# A minibinder for the phosphocarrier protein HPr

## The starting design

The starting design was a 92-residue minibinder set against a largely helical face of the phosphocarrier protein HPr from Burkholderiaceae. All structures and outcomes here came from computation, not from laboratory measurement.

Target sequence: MVEASIQINGRWGLNGHESARLAVSAARFASDIVCMANGRSVNGKDVMSVMSLRVRRGTLVRILITGPDEIAALEALSAVLHAQVSS

Starting binder: MSEKEFFEKVAKIAKDWVESDDMSDKSALKAFQKLFKENGIVLPVDPEELDEDKEDAAYSEANQALGQMGSILINGEKAWKSVLKFIKKLNQ

Co-folded model of the target and the binder:
Amino acid sequence: MVEASIQINGRWGLNGHESARLAVSAARFASDIVCMANGRSVNGKDVMSVMSLRVRRGTLVRILITGPDEIAALEALSAVLHAQVSS
Amino acid sequence: MSEKEFFEKVAKIAKDWVESDDMSDKSALKAFQKLFKENGIVLPVDPEELDEDKEDAAYSEANQALGQMGSILINGEKAWKSVLKFIKKLNQ
């Protein structure tokens, strides 16, 4: 299991566009992906669920990834969110 | 146009929108709206009134429509049925 906390700095946060980009990227991987923000946890492979988090600019999003490709998935999702990955 | 062809064209627009840094939400909505109109379906969102900075009711409806379209790339036909149900709700 790998985890990252990513501050969303994009002007529009995770709007429908950014939520779709995140979920579509996540869906490419076999690992389970959970996104957490604003006291809620959702399936990171579901566009409407990710949108429901209502992530605004400046919000920290926690991403938990568990599976055979969890490291590759973390790198891909970090690239989508333009966030620093702790190493 | 067959239902299969219609779905495939919608999915193509959604793919371009999700994968392109250059395709705006407004441009995507215009493309979806034109395609739906050609198939006798009203998408009751005005792309010209979209203002991503305001987060008003019009933006919220457009944003949800776009999210539903993007879901096609993950869930195919299941998401397509949800898109049609969502559009029906918007027309109420």

On the binder's first helix, Trp17 lay against target Gly16, His17 and Ala20, and Val18 against target Arg21 and Val24. Binder Asp21 formed a salt bridge with target Arg21, and Asp25, on the second helix, hydrogen-bonded to target His17. The third helix ran from target Asn15 past Met48 to Val24 and Ala27, while a binder loop reached target Trp12 and Arg56.

Each design below was made from the best one so far, called the reference, and compared with it.

## D25Y and Q68S

Binder Asp25, hydrogen-bonded to target His17, became tyrosine, and Gln68, resting on target Met48, became serine. The modelled interface deteriorated sharply, and the binder could not be placed reliably. The ring may have crowded His17, or serine may have left Met48 uncovered; the swaps were not separated.

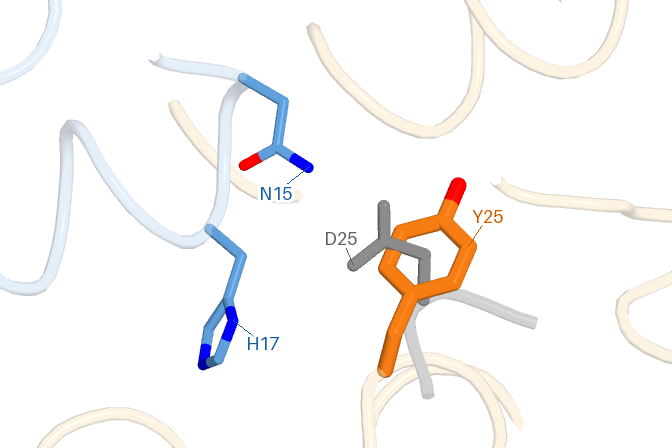
D25Y near target Asn15 and His17, with the old side chain gray, the new one orange and target residues blue. Dashes in these pictures mark polar contacts in a single prediction; the discussion ignores those that don't recur across predictions.

## D25E

This swap lengthened binder Asp25, the partner of target His17, by one carbon while keeping its charge. The modelled interaction got much weaker. Glu25 left His17 and hydrogen-bonded to target Asn15 instead, and binder Glu55 and Tyr59 met target Trp12. The longer side chain probably overshot the histidine.

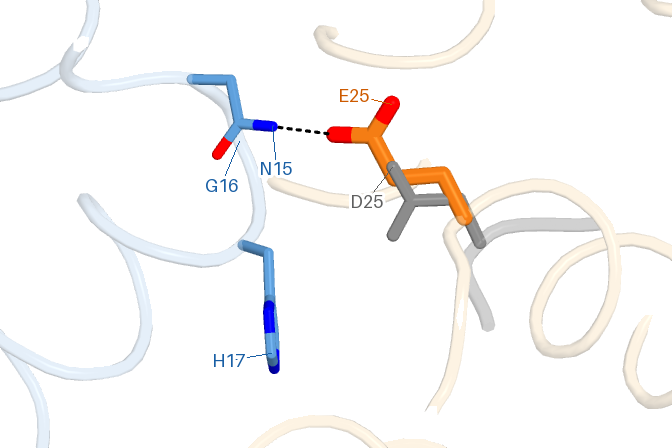
D25E with target Asn15, Gly16 and His17.

## N63D

Binder Asn63, on the third helix, touched target Asn15 and hydrogen-bonded to the backbone of target Gly16. With aspartate there, the modelled interface improved, and N63D entered the reference.

Asp63 kept the same contacts. Binder Tyr59 gained a backbone hydrogen bond to target Leu14 and settled against Leu14 and Arg54, while binder Glu55 lost its salt bridge to target Arg56. Gly16 lies at the start of a target helix, where exposed backbone NH groups welcome a negative charge, which may explain the gain.

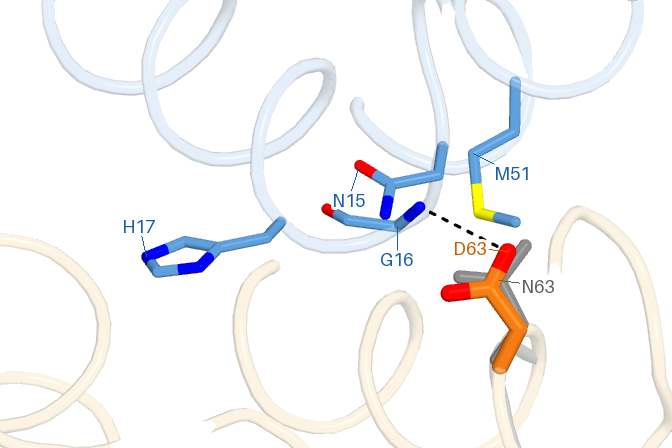
N63D with target Asn15, Gly16, His17 and Met51.

## G70Y

Binder Gly70, which only grazed target Ala20, Val24 and Val47, was replaced by tyrosine. The modelled interaction became far weaker, with no dependable placement of the binder. Light contact at a glycine need not mean spare room: the helix probably passed too close to the target to admit a ring.

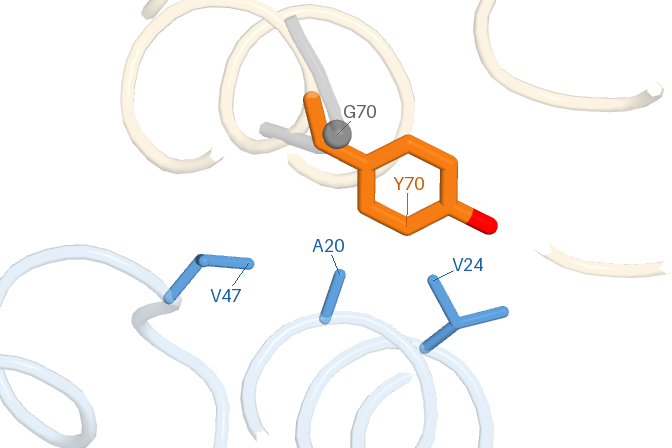
G70Y with target Ala20, Val24 and Val47.

## L73F and I74L

Binder Leu73 lay against target Val24, and Ile74 against target Ala23, Val24 and Ala27. Swapping them for phenylalanine and leucine made the modelled interface deteriorate badly. Neither new residue held a consistent contact, and binder Tyr59 traded target Leu14 and Arg54 for Trp12. Both stayed hydrophobic, so shape was the likely problem.

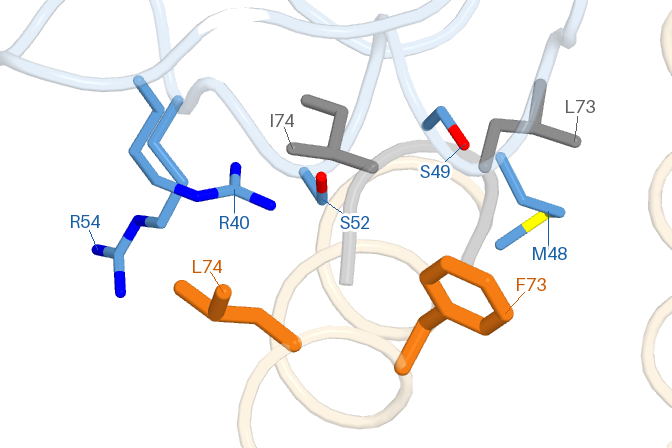
L73F and I74L with target Arg40, Met48, Ser49, Ser52 and Arg54, the old binder overlaid on the new pose.

## Y59H

Binder Tyr59, in a loop, hydrogen-bonded to the backbone of target Leu14 and Val55 and leaned on Leu14 and Arg54. With histidine in its place, the modelled interaction got much weaker and the binder's position became uncertain. The shorter ring presumably could not reproduce tyrosine's reach and hydrogen bonding.

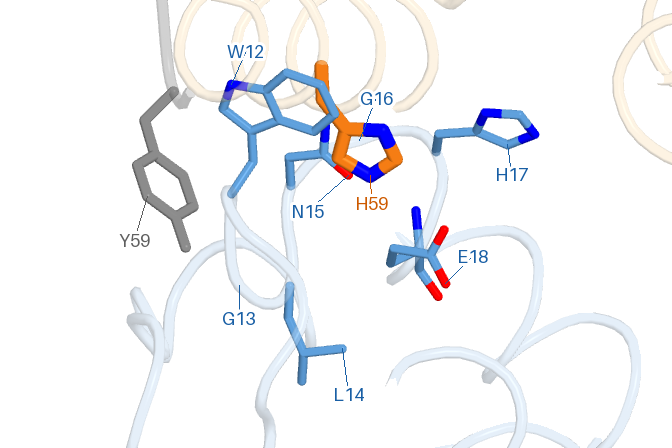
Y59H overlaid on the reference pose, with target residues Trp12 through Glu18.

## G67P and Q68Y

Proline replaced binder Gly67, which brushed target Gly16, Val47, Met48 and Met51, and tyrosine replaced Gln68, beside target Met48. A large deterioration of the modelled interface followed, leaving no trustworthy arrangement of the chains. Proline tends to disrupt helices and both swaps added bulk, so either could have been responsible.

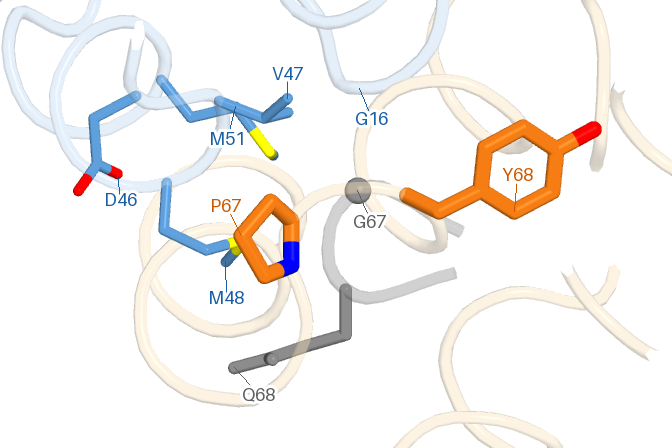
G67P and Q68Y overlaid on the reference pose, with target Gly16, Asp46, Val47, Met48 and Met51.

## L73F

Here binder Leu73, the neighbor of target Val24, became phenylalanine on its own. The modelled interaction got far weaker, and Phe73 found no lasting contact with the target. This swap was therefore enough to account for the earlier loss alongside I74L. A flat ring may fit against Val24 less well than a branched aliphatic chain.

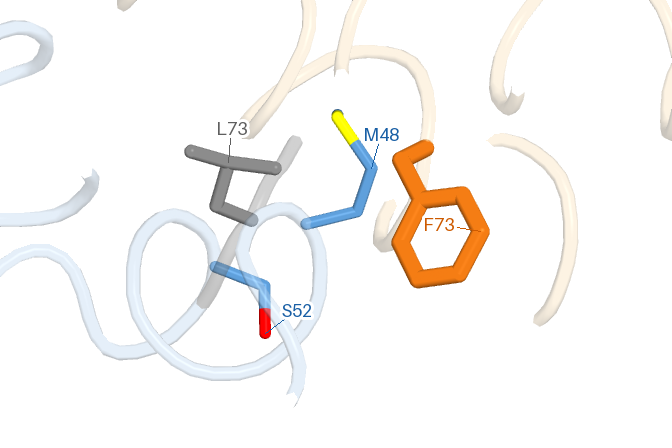
L73F with target Met48 and Ser52, the old binder overlaid on the new pose.

## Y59M and Q64D

Methionine replaced binder Tyr59, removing its hydrogen bonds to the target's Leu14 and Val55 backbone. Aspartate replaced binder Gln64, which in this reference only skimmed target Met48 and Met51. The modelled interface deteriorated greatly, and no clear binding position emerged. Losing the tyrosine was a plausible cause, though a charge beside the methionines could also have hurt.

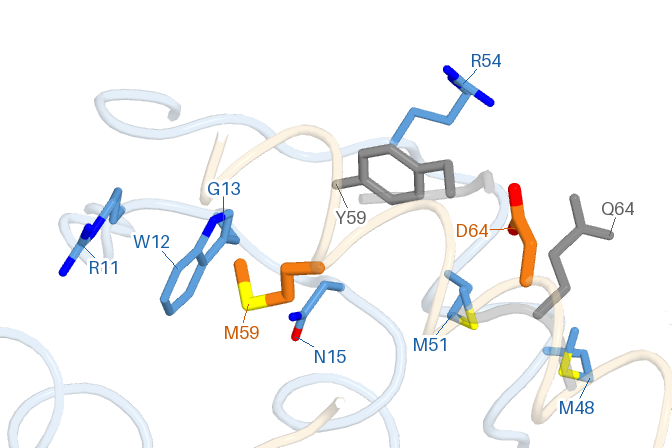
Y59M and Q64D overlaid on the reference pose, with target Arg11, Trp12, Asn15, Met48, Met51 and Arg54.

## A58Y and L73T

Binder Ala58, in slight contact with target Trp12 and Asn15, became tyrosine, while Leu73, against target Val24, became threonine. The modelled interaction was much weaker.

Tyr58 rested on target Asn15, but Thr73 scarcely reached Val24 and binder Tyr59 lost target Leu14. New salt bridges, from binder Asp21 to target Arg21 and binder Asp53 to target Arg11, did not compensate. Threonine may have been too small and polar, or the added ring may have displaced Tyr59.

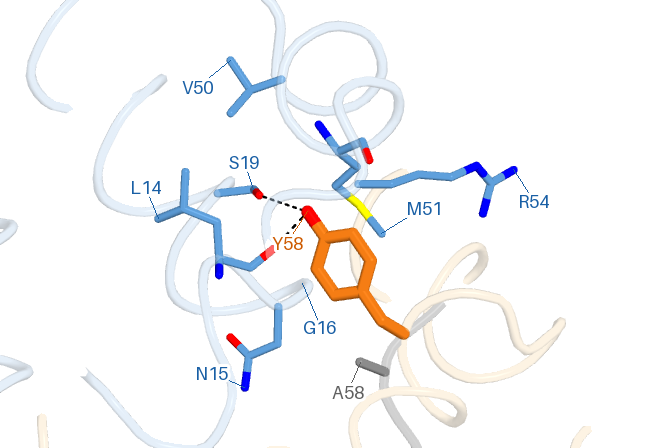
A58Y with target Leu14, Asn15, Gly16, Met51 and Arg54.

## D25N and I74L

Asparagine replaced binder Asp25, hydrogen-bonded to target His17, and leucine replaced Ile74, which covered target Ala23, Val24 and Ala27. The modelled interface was essentially unchanged, and neither swap was kept.

Asn25 touched His17 without the hydrogen bond, and Leu74 no longer reached Ala27. Binder Ser71 picked up target Val47, while binder Trp17 lost target Ala20. Either both swaps were harmless or their effects cancelled.

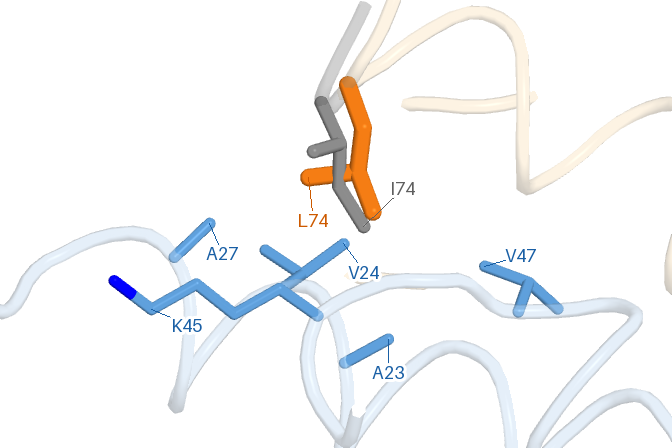
I74L with target Ala23, Val24, Ala27, Lys45 and Val47.

## I74Y

Tyrosine was put in place of binder Ile74, over target Ala23, Val24 and Ala27. The modelled interface deteriorated severely, and the binder had no well-defined position. This patch of small nonpolar side chains probably could not accommodate a long ring with a polar tip.

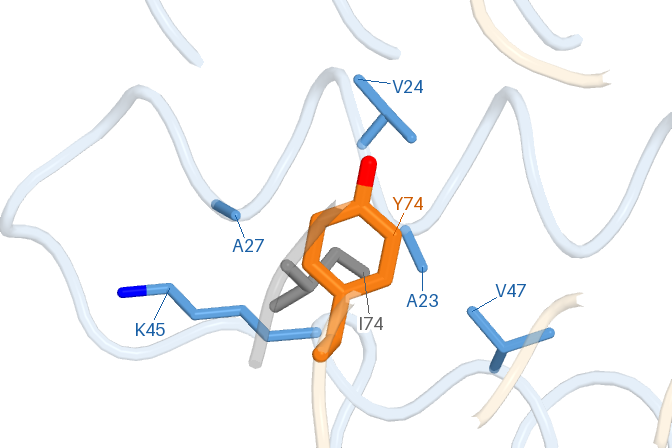
I74Y with target Ala23, Val24, Ala27, Lys45 and Val47.

## Y59R and Q68R

Arginines replaced binder Tyr59, which lay on target Leu14 and Arg54, and Gln68, which lay on target Met48. The modelled interaction got far weaker, with the docking left unresolved. Added positive charge may have been repelled by this arginine-rich surface, but losing Tyr59 could have been sufficient, as Y59H suggested.

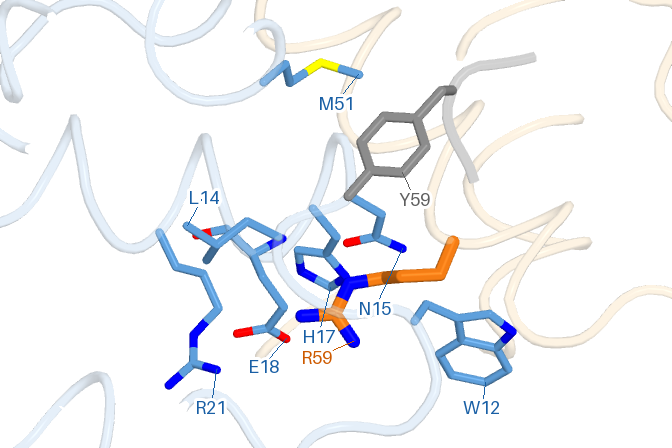
Y59R overlaid on the reference pose, with target Trp12, Leu14, Asn15, His17 and Arg21.

## I74L

Binder Ile74, in contact with target Ala23, Val24 and Ala27, was swapped for leucine alone. The modelled interaction got weaker. Leu74 exchanged Ala27 for target Val47, and binder Val18 gained a backbone hydrogen bond with target Arg21.

Isoleucine's branching seemed to suit the patch better. Since D25N with I74L had come out level, D25N probably offset this loss, hinting that position 25 did not need a charge.

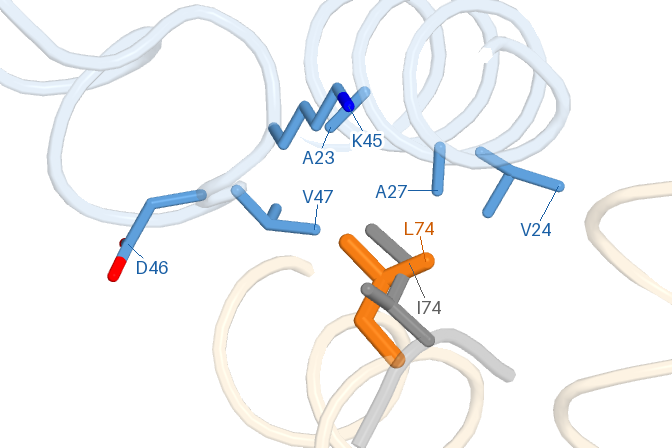
I74L with target Ala23, Val24, Ala27 and Val47.

## Y59W and D63N

Binder Tyr59, hydrogen-bonded to the target backbone at Leu14 and Val55, became tryptophan. Asp63, bonded to target Gly16, reverted to asparagine. The modelled interface deteriorated heavily, and the binder could not be located with any certainty. The reversion undid an earlier gain, but the starting design had docked with Asn63, so the bulkier ring probably contributed too.

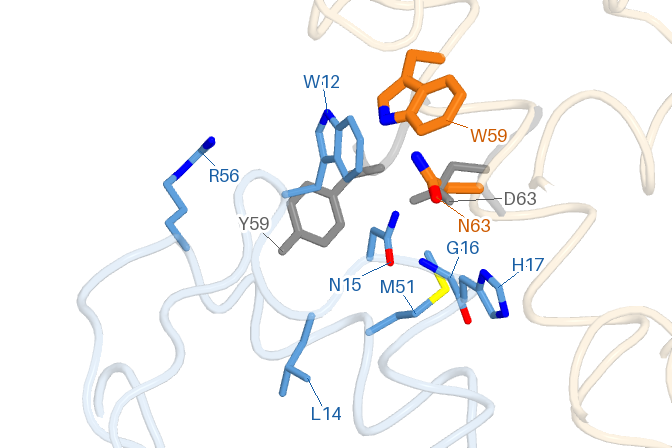
Y59W and D63N overlaid on the reference pose, with target Trp12, Leu14, Asn15, Gly16, Met51 and Arg56.

## W17L

Binder Trp17 covered target Gly16, His17 and Ala20 and made a backbone hydrogen bond with His17. Leucine there left the modelled interaction much weaker and the docking unreliable. Glycine and alanine leave a shallow space on a helix, which the broad indole probably filled as leucine could not.

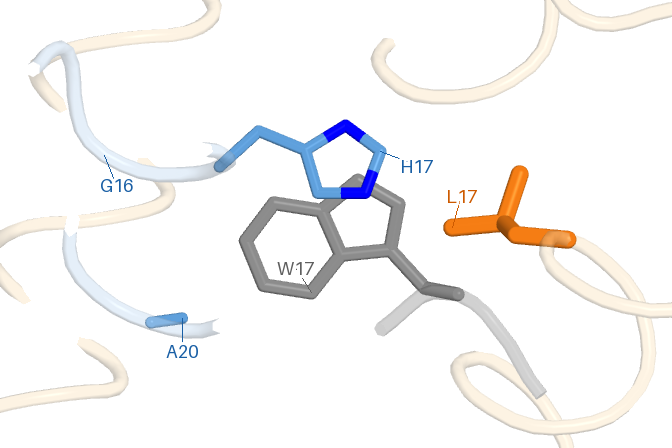
W17L overlaid on the reference pose, with target Gly16, His17 and Ala20.

## E8K and D25S

Binder Glu8, which had no regular target contact, became lysine, and Asp25, hydrogen-bonded to target His17, became serine. The modelled interface improved, and both swaps joined N63D in the reference.

Ser25 kept the hydrogen bond, and Lys8 stayed clear of the target. Binder Trp17 gained a hydrogen bond to target His17, and binder Val18 and Ser20 gained backbone hydrogen bonds with target Arg21, while Tyr59 lost its bond to target Leu14. A small polar residue may have let the first helix settle closer, but neither swap was tested alone.

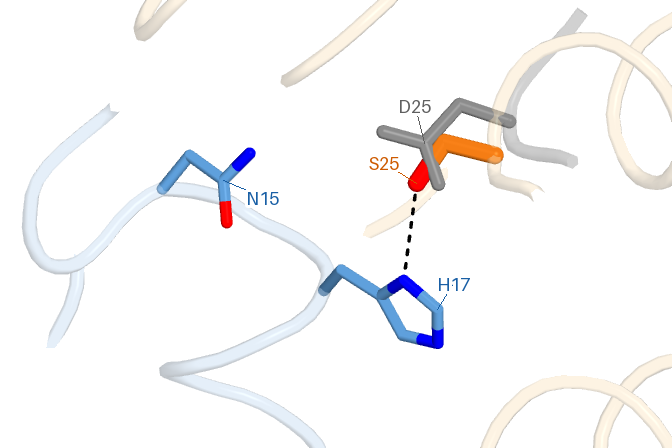
D25S with target Asn15 and His17.

## Q64F

Phenylalanine replaced binder Gln64, at the fringe of target Met48 and Met51. The modelled interface deteriorated. Phe64 did lie against both methionines, and binder Tyr59 regained its hydrogen bond to target Leu14 and touched target Asn15 and Met51. These added contacts did not explain the loss.

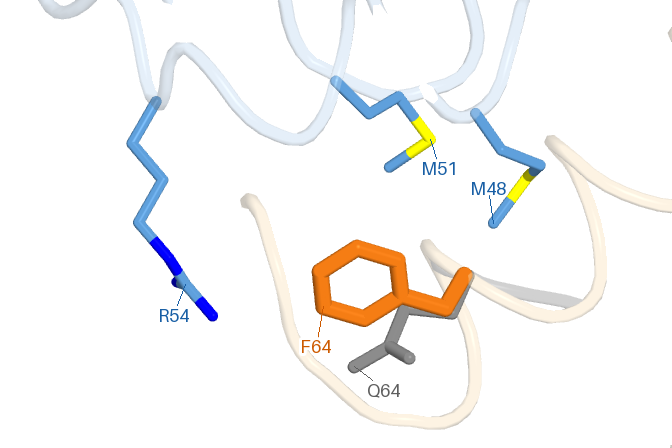
Q64F with target Met48, Met51 and Arg54.

## V18W

Binder Val18 sat against target Ala20, Arg21 and Val24, with a backbone hydrogen bond to Arg21. After the swap to tryptophan, the modelled interaction got far weaker and no convincing placement remained. The indole was probably too large for a site that valine already filled.

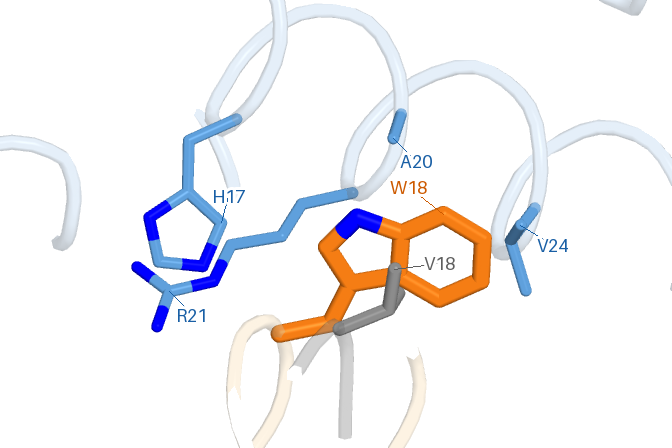
V18W overlaid on the reference pose, with target His17, Ala20, Arg21 and Val24.

## The final design

The best design carried E8K, D25S and N63D. Its modelled interface was confidently predicted and much improved over the start.

Final binder: MSEKEFFKKVAKIAKDWVESDDMSSKSALKAFQKLFKENGIVLPVDPEELDEDKEDAAYSEADQALGQMGSILINGEKAWKSVLKFIKKLNQ

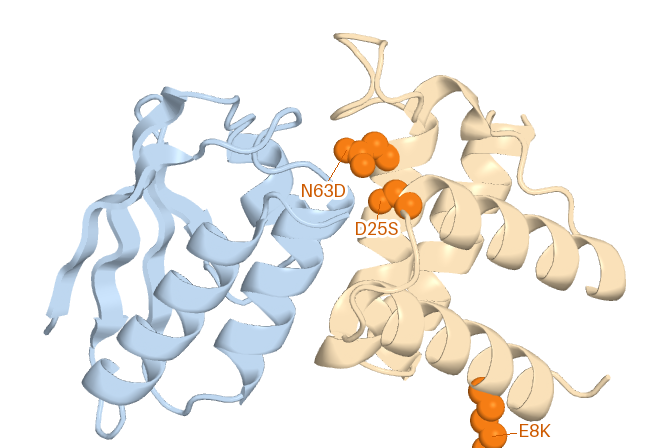
The final complex, with the target pale blue, the binder pale orange and side chains that differ from the start as orange spheres.

## What this target wants

Along the target helix running from Gly16 to Ala27, the predictions favored close-fitting nonpolar binder residues: a broad tryptophan at 17, a compact valine at 18, leucine at 73 and isoleucine at 74. Binder position 70 appeared to need glycine's lack of bulk.

Among the binder's polar contacts, they favored aspartate at 63 against the target's Gly16 backbone, a short polar residue at 25 beside target His17, and tyrosine at 59 near target Arg54 and Val55. The final model also paired binder Asp21 and Asp53 with target Arg21 and Arg11, and kept binder Gln68 on target Met48, though none of these was tested alone.

The predictions argued against aromatic rings at binder positions 18, 64, 70, 73 and 74, against lengthening residue 25, and against replacing Trp17 or Tyr59. Extra bulk or extra contacts did not by themselves strengthen the modelled interaction.